The target was a DUF695 domain-containing protein from Planctomycetia, possibly a single domain of a longer chain. The binding site centered on an exposed strand that alternated charged and hydrophobic side chains, flanked by a helix on one side and further strands and loops on the other.

Target sequence: MSEEYRVVIPDEVFAVLEWTEDDLPAICVVNQSLANFDPKIVFAWHLSIIVDCAELADNGMPTLDENVILDQIGDHFDENIKADGNALFLARITWNGTRQFLYRVYDPKVVNAFLTDIIQNDKHIRPFDFRMELDKDWEFANYYLKHWET

The starting design was an 85-residue minibinder: MARVEVKDGVLIVTVLDEDGEVVLIEVFKQQGKDEEAVEEFRELVEDVREFVKSTDDAEEIKEFLREAMEIFRKQRKLRRLREQQ

Folding the sequences together gives this model.
Amino acid sequence: MSEEYRVVIPDEVFAVLEWTEDDLPAICVVNQSLANFDPKIVFAWHLSIIVDCAELADNGMPTLDENVILDQIGDHFDENIKADGNALFLARITWNGTRQFLYRVYDPKVVNAFLTDIIQNDKHIRPFDFRMELDKDWEFANYYLKHWET
Amino acid sequence: MARVEVKDGVLIVTVLDEDGEVVLIEVFKQQGKDEEAVEEFRELVEDVREFVKSTDDAEEIKEFLREAMEIFRKQRKLRRLREQQ
Repeated sequence: MSEEYRVVIPDEVFAVLEWTEDDLPAICVVNQSLANFDPKIVFAWHLSIIVDCAELADNGMPTLDENVILDQIGDHFDENIKADGNALFLARITWNGTRQFLYRVYDPKVVNAFLTDIIQNDKHIRPFDFRMELDKDWEFANYYLKHWET
Repeated sequence: MARVEVKDGVLIVTVLDEDGEVVLIEVFKQQGKDEEAVEEFRELVEDVREFVKSTDDAEEIKEFLREAMEIFRKQRKLRRLREQQ
């Protein structure tokens, strides 16, 4: 065991942020408990999953029925990505026909295996892509966390 | 530098820094089984392989991949719109 940090994962505390991007509404649910989380270096990987919505209102938001499906997808991601303390949920953003899920990840190989298995075996309910990028200073996460002190 | 893996319509790009440590994993999936989707994916793979061979700079590769994914997402959206007509 080479890691010296003792990690306590905080209870999730959600805030809702709303804005307009390219003249379309954006809604973000952010886990504000991460604003003061330490040690940040343990969860150095920034995971972005972007899921395509199928049924949309004119403003690019999912319909009520589509939102039920997107919530089921999000629950499945949460159950598998956060397993064994491997990730922290950061945020969920809905905008322009997409739902984006953001996590801070400890071991990217575990998450890559999970998501790639879904993609390679055509298990996905909706098309999605993902990107995992090393972000030791939490620069990508801080964009979302700086607003939580509303 | 980067490692490029392609299997069953899935492209996995793993970017490494100067010390050989992984700094990015990005995954693309072929968007359909029709000729257009197959050709779009083949072109993407060729472009990625060519760019990865042209540079060892991880930051250049990461930016190229970010731009490639944005184009790929736009193609996916256009395909969806055409299928709705």

All structures and outcomes here were computed, so every statement about binding is a prediction with no experiment behind it.

In the starting model, the binder's third strand paired backbone to backbone with the target's Phe130, Met132 and Leu134. Its second helix lay across the target's Arg131, Glu133, Asp129 and Asp52. Each round made one substitution in the reference, meaning the best design up to that point.

The first round, Gln75→Arg, came out level with the starting design in the prediction. Neither side chain at this position in the binder's second helix made steady contact with the target. Elsewhere, the binder's Arg66 lost both a salt bridge to the target's Glu133 and an unfavorable approach to Arg131, changes that may have offset each other. The reference was unchanged.

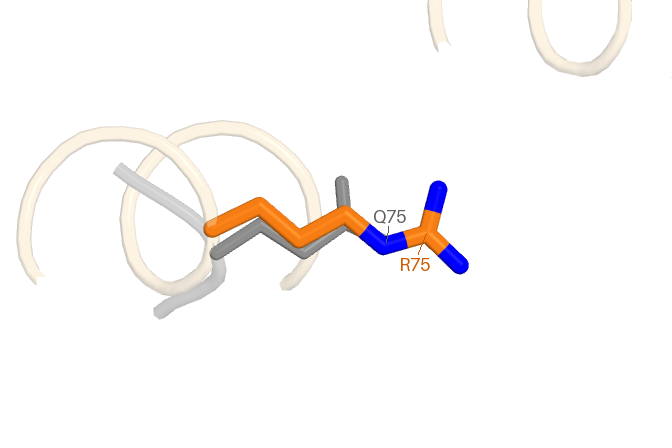
Gln75→Arg, with the old side chain in gray and the new one in orange; target residues, blue in these close-ups, are too distant to appear here. Only one of the repeated predictions is pictured each time, with dashes for its possible hydrogen bonds; the description keeps to bonds found in a majority of the models.

Phe72→Arg, in the same helix, also finished about even and was not kept. The phenylalanine had no steady partner, and the arginine only grazed the target's Asp129. Meanwhile, the binder's neighboring Arg73 lost its salt bridge to that aspartate.

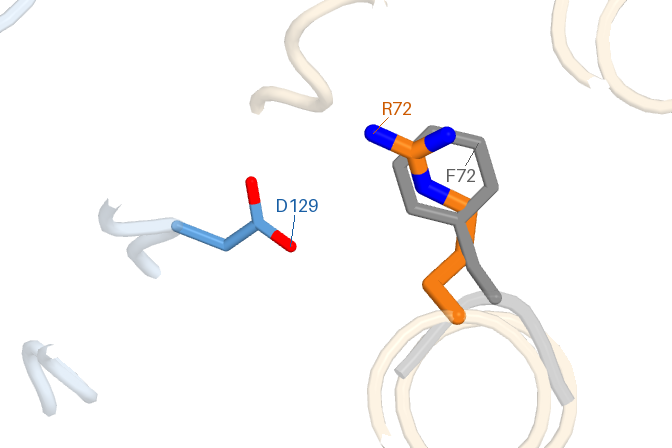
Phe72→Arg beside the target's Asp129.

With Lys62→His, the design came out far behind in the prediction. This lysine in the second helix had formed a salt bridge with the target's Glu133, while its backbone hydrogen-bonded to Arg131. The variant could not be placed confidently on the target. Histidine is shorter and mostly uncharged at neutral pH, which probably made it a poor partner for the glutamate.

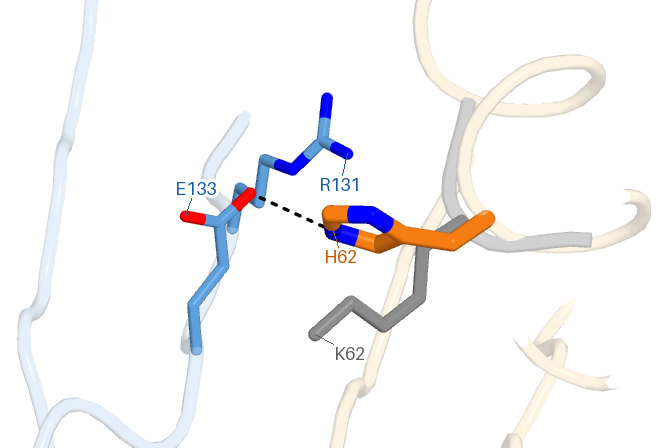
Lys62→His with the target's Arg131 and Glu133.

Glu26→Phe, on the binder's third strand, fell behind the reference. The glutamate had lain against the target's Arg131 and paired with its charge. An aromatic ring can stack on arginine but cannot form that salt bridge, a plausible reason why the model found no reliable binding arrangement.

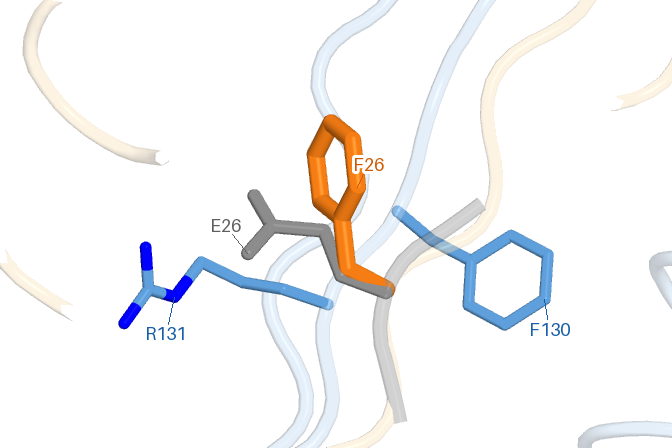
Glu26→Phe with the target's Phe130 and Arg131.

Next came Val10→Leu, which ended behind in the prediction. From the binder's second strand, the valine had rested against Ile119 and Gln120 on the target's helix. The variant's position on the target was uncertain, but leucine's extra length may have been hard to accommodate there.

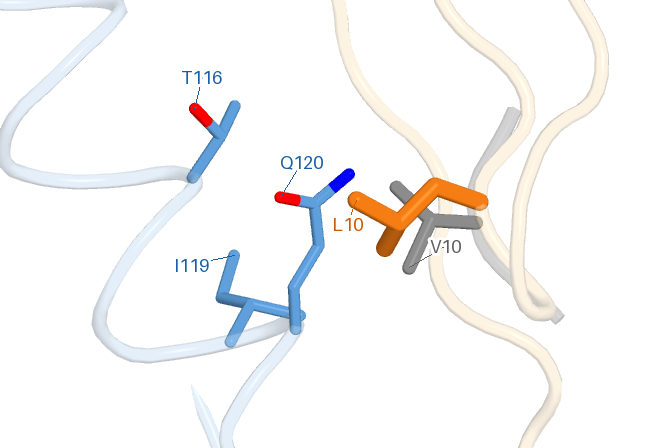
Val10→Leu with the target's Thr116, Ile119 and Gln120.

Arg73→Gln, in the second helix, came out far ahead in the prediction and became the reference. The arginine had touched the target's Ile50 and formed a salt bridge with Asp129. Glutamine kept the Ile50 contact and met the aspartate with a hydrogen bond instead.

The binder's Lys29 also gained a backbone hydrogen bond to Asp129, and its Lys77 settled against the target's Asn96, moving its hydrogen bond to that residue's backbone. A smaller, neutral side chain may have eased crowding among the helix's positive charges while still satisfying the aspartate.

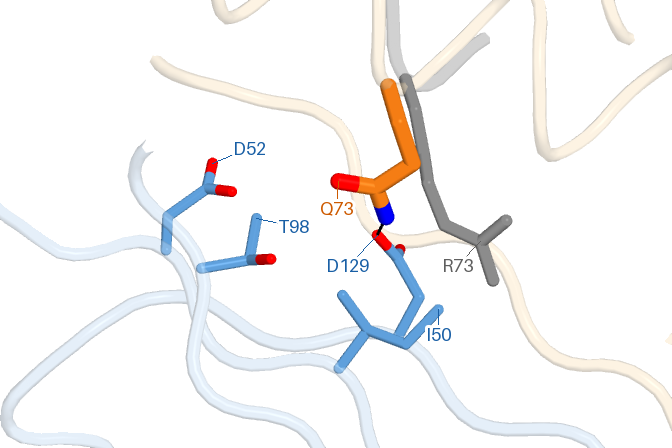
Arg73→Gln among the target's Ile50, Asp52, Thr98 and Asp129.

Phe72→Arg was then tried on this new background and came out level again, so it was set aside. Where phenylalanine had brushed the target's Asp129, arginine now made a full salt bridge. Other contacts shifted in both directions: the binder's Met69 reached the target's Ile50, for example, while its Val10 slipped off Gln120. The added charge pair brought no net predicted gain.

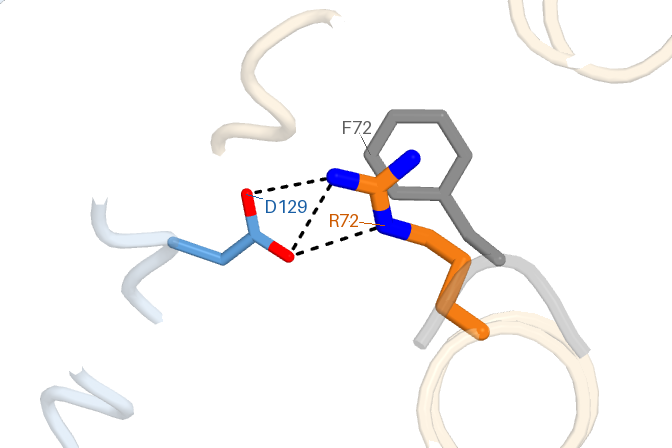
Arg replacing Phe72 near the target's Asp129.

Leu24→Ala put the design far behind in the prediction. On the binder's third strand, the leucine had covered the target's Arg131 and Glu133, whereas alanine reached only Glu133. Long charged side chains have hydrocarbon stems that a leucine can pack against, and a methyl group was probably too small to do the same job.

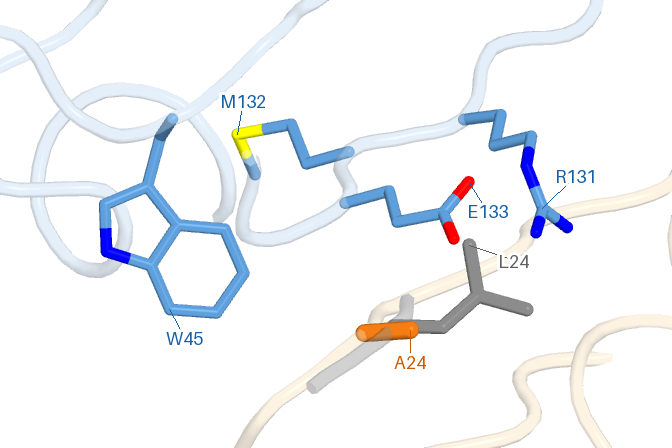
Leu24→Ala with the target's Trp45, Arg131, Met132 and Glu133.

Leu24→Gly likewise trailed the reference by a wide margin. With no side chain, the position made only glancing contact with the target's Trp45, Met132 and Glu133, and none with Arg131. Glycine's flexibility may also have loosened the strand.

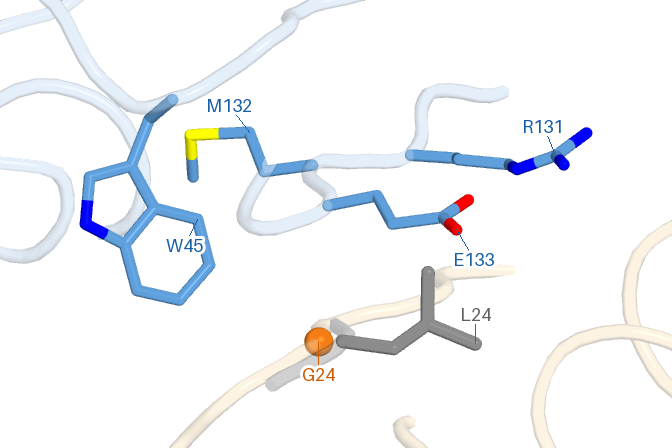
Leu24→Gly with the target's Trp45, Arg131, Met132 and Glu133.

The prediction placed Lys74→Ile ahead, and this substitution was carried forward. Neither residue at this position in the second helix touched the target steadily. Nearby, the binder's Arg76 lost its salt bridge to the target's Asp52, and its Lys77 lost the hydrogen bond to the Asn96 backbone. The contacts did not explain the gain, though an effect on the binder's own packing or charge was possible.

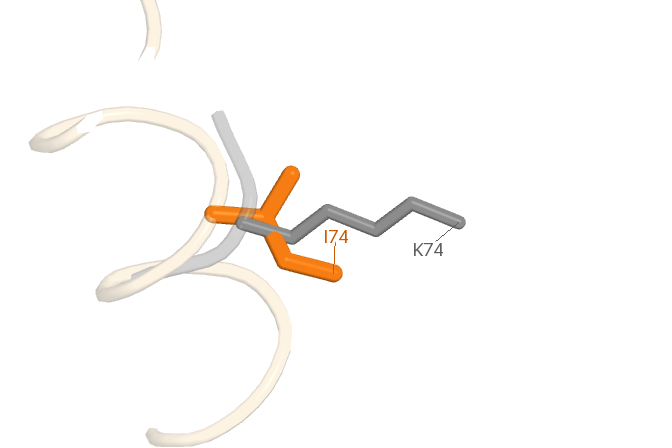
Lys74→Ile, with no target residue near enough to be drawn.

Lys62→Gln came out far behind in the prediction, with no dependable placement on the target. Glutamine can donate hydrogen bonds but cannot reproduce the lysine's salt bridge to the target's Glu133. Together with the histidine result, this suggested that the position needed a long, positively charged side chain.

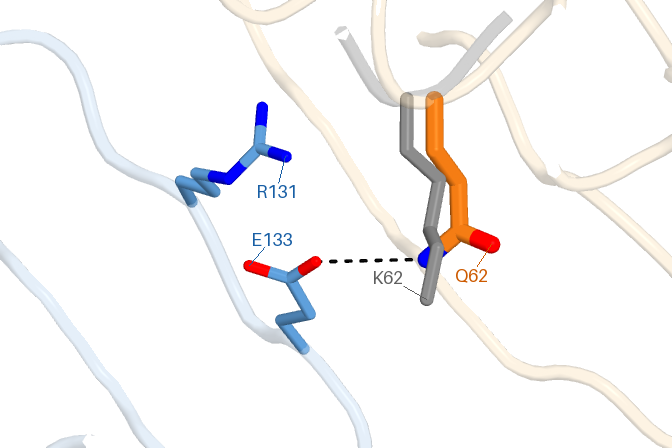
Lys62→Gln with the target's Arg131 and Glu133.

For Leu24→Tyr, the predicted outcome was far behind the reference. Tyrosine kept the leucine's packing on the target's Arg131 and Glu133 and added a hydrogen bond to Arg131. However, the binder's Lys62 lost its backbone hydrogen bond to that arginine, and its Phe72 and Gln73 came away from the target's Asp129 and Ile50, respectively. The bulky ring may have displaced the helix. With smaller and larger residues both trailing, leucine seemed to be about the size this space allowed.

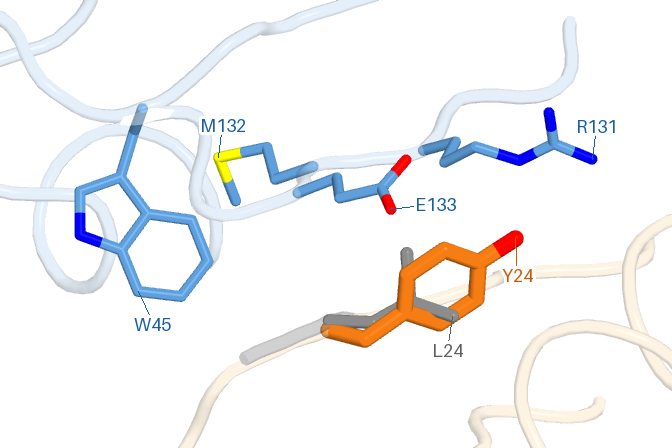
Leu24→Tyr with the target's Trp45, Arg131, Met132 and Glu133.

Reversing a charge with Glu26→Lys left the design far behind in the prediction. The lysine still lay against the target's Arg131 but formed its salt bridge with Asp129 instead. The binder's Lys29 and Phe72 lost their contacts with that aspartate, and its Gln73 left the target's Ile50. Placing a positive charge beside the arginine and disturbing the network around Asp129 probably cost more than the new pair returned.

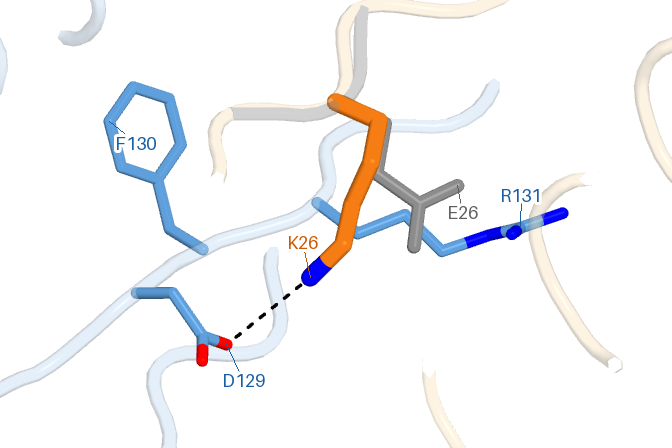
Glu26→Lys with the target's Asp129, Phe130 and Arg131.

Val27→Ile, on the same binder strand, came out far behind in the prediction. The valine had packed against the target's Phe130 and paired with it through the backbone. Isoleucine adds just one methylene group, yet the model could no longer settle on a binding arrangement. The space between the target's strand and helix may have been too tight for it.

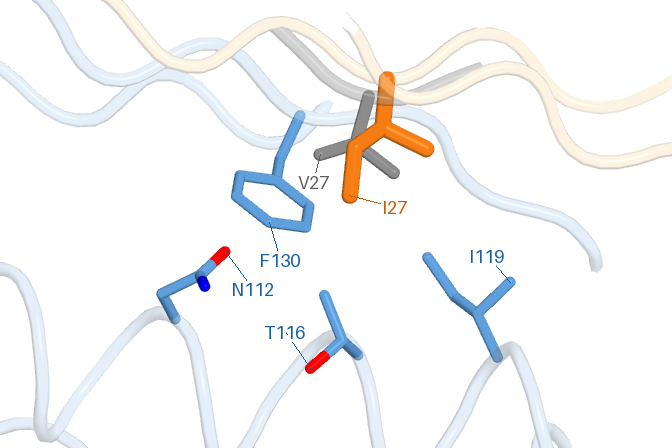
Val27→Ile with the target's Asn112, Thr116, Ile119 and Phe130.

Arg76→Lys, in the second helix, moved ahead in the prediction and took over as the reference. The arginine had touched the target's Asp52 but formed a salt bridge only with Asp129, whereas lysine bridged to both. Farther along the helix, the binder's Lys77 gained contact with the target's Trp95, and its Arg80 traded a salt bridge with Asp52 for hydrogen bonds to Asn96. Lysine's compact charged tip may have fitted better between the aspartates.

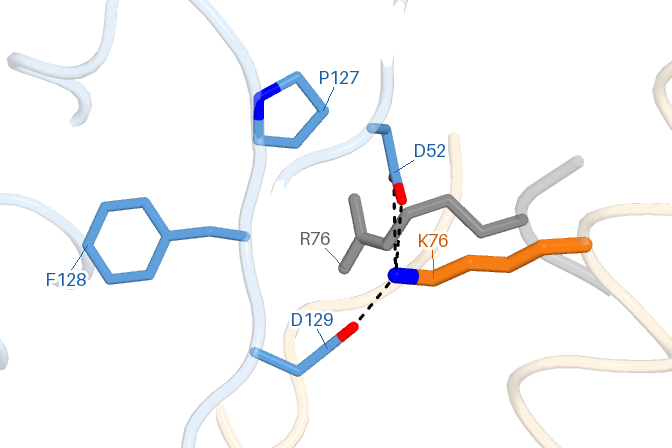
Arg76→Lys with the target's Asp52, Pro127, Phe128 and Asp129.

Glu26→Asp came out behind in the prediction and was dropped. Aspartate preserved both the packing and the salt bridge with the target's Arg131, and the binder's Leu65 gained a backbone hydrogen bond to the same arginine. These contacts did not account for the decline. Aspartate's shorter reach, or its weaker preference for strands, may have contributed.

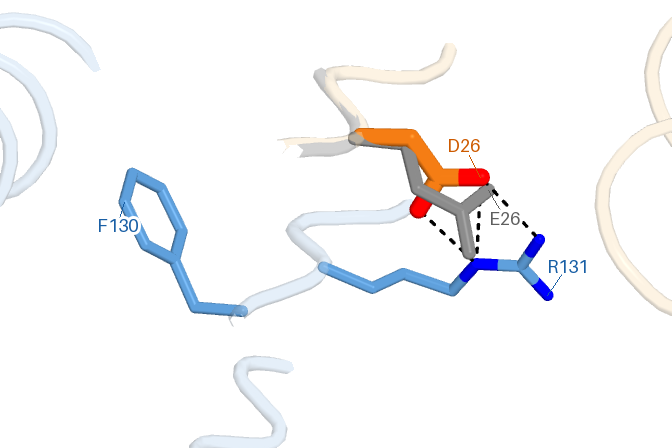
Glu26→Asp with the target's Phe130 and Arg131.

The best design overall combined Arg73→Gln, Lys74→Ile and Arg76→Lys. It came out far ahead of the start in the prediction, with a confidently modelled interface.

Final sequence: MARVEVKDGVLIVTVLDEDGEVVLIEVFKQQGKDEEAVEEFRELVEDVREFVKSTDDAEEIKEFLREAMEIFQIQKKLRRLREQQ

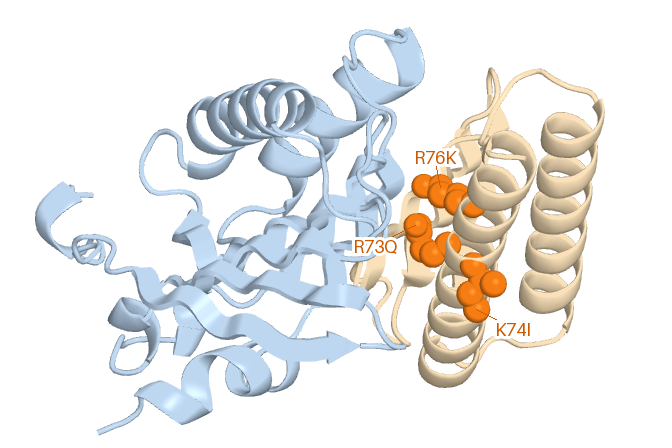
The final complex, with the target in pale blue, the binder in pale orange and the side chains that differ from the start as orange spheres.

For this target, the predictions favored a binder strand that paired through Val23, Ile25 and Val27 with the target's Leu134, Met132 and Phe130, and carried closely fitted side chains. Valine was preferred to a larger residue at binder position 27, against the target's Phe130, and at position 10, against its Ile119 and Gln120. The target's Arg131 and Glu133 were best served by a leucine at binder position 24 lying across them, with glutamate at 26 and lysine at 62 supplying the opposite charges. Shrinking or enlarging that leucine, or replacing either charged residue, was disfavored in every form tried.

Along the binder's second helix, the predictions favored a neutral glutamine at 73 against the target's Ile50 and Asp129, and a lysine at 76 between its Asp52 and Asp129. Isoleucine was preferred at 74, away from direct contact, while adding arginine at 72 or 75 brought no predicted benefit. An extra salt bridge or hydrogen bond was no guarantee of improvement, especially when it came at the expense of neighboring contacts.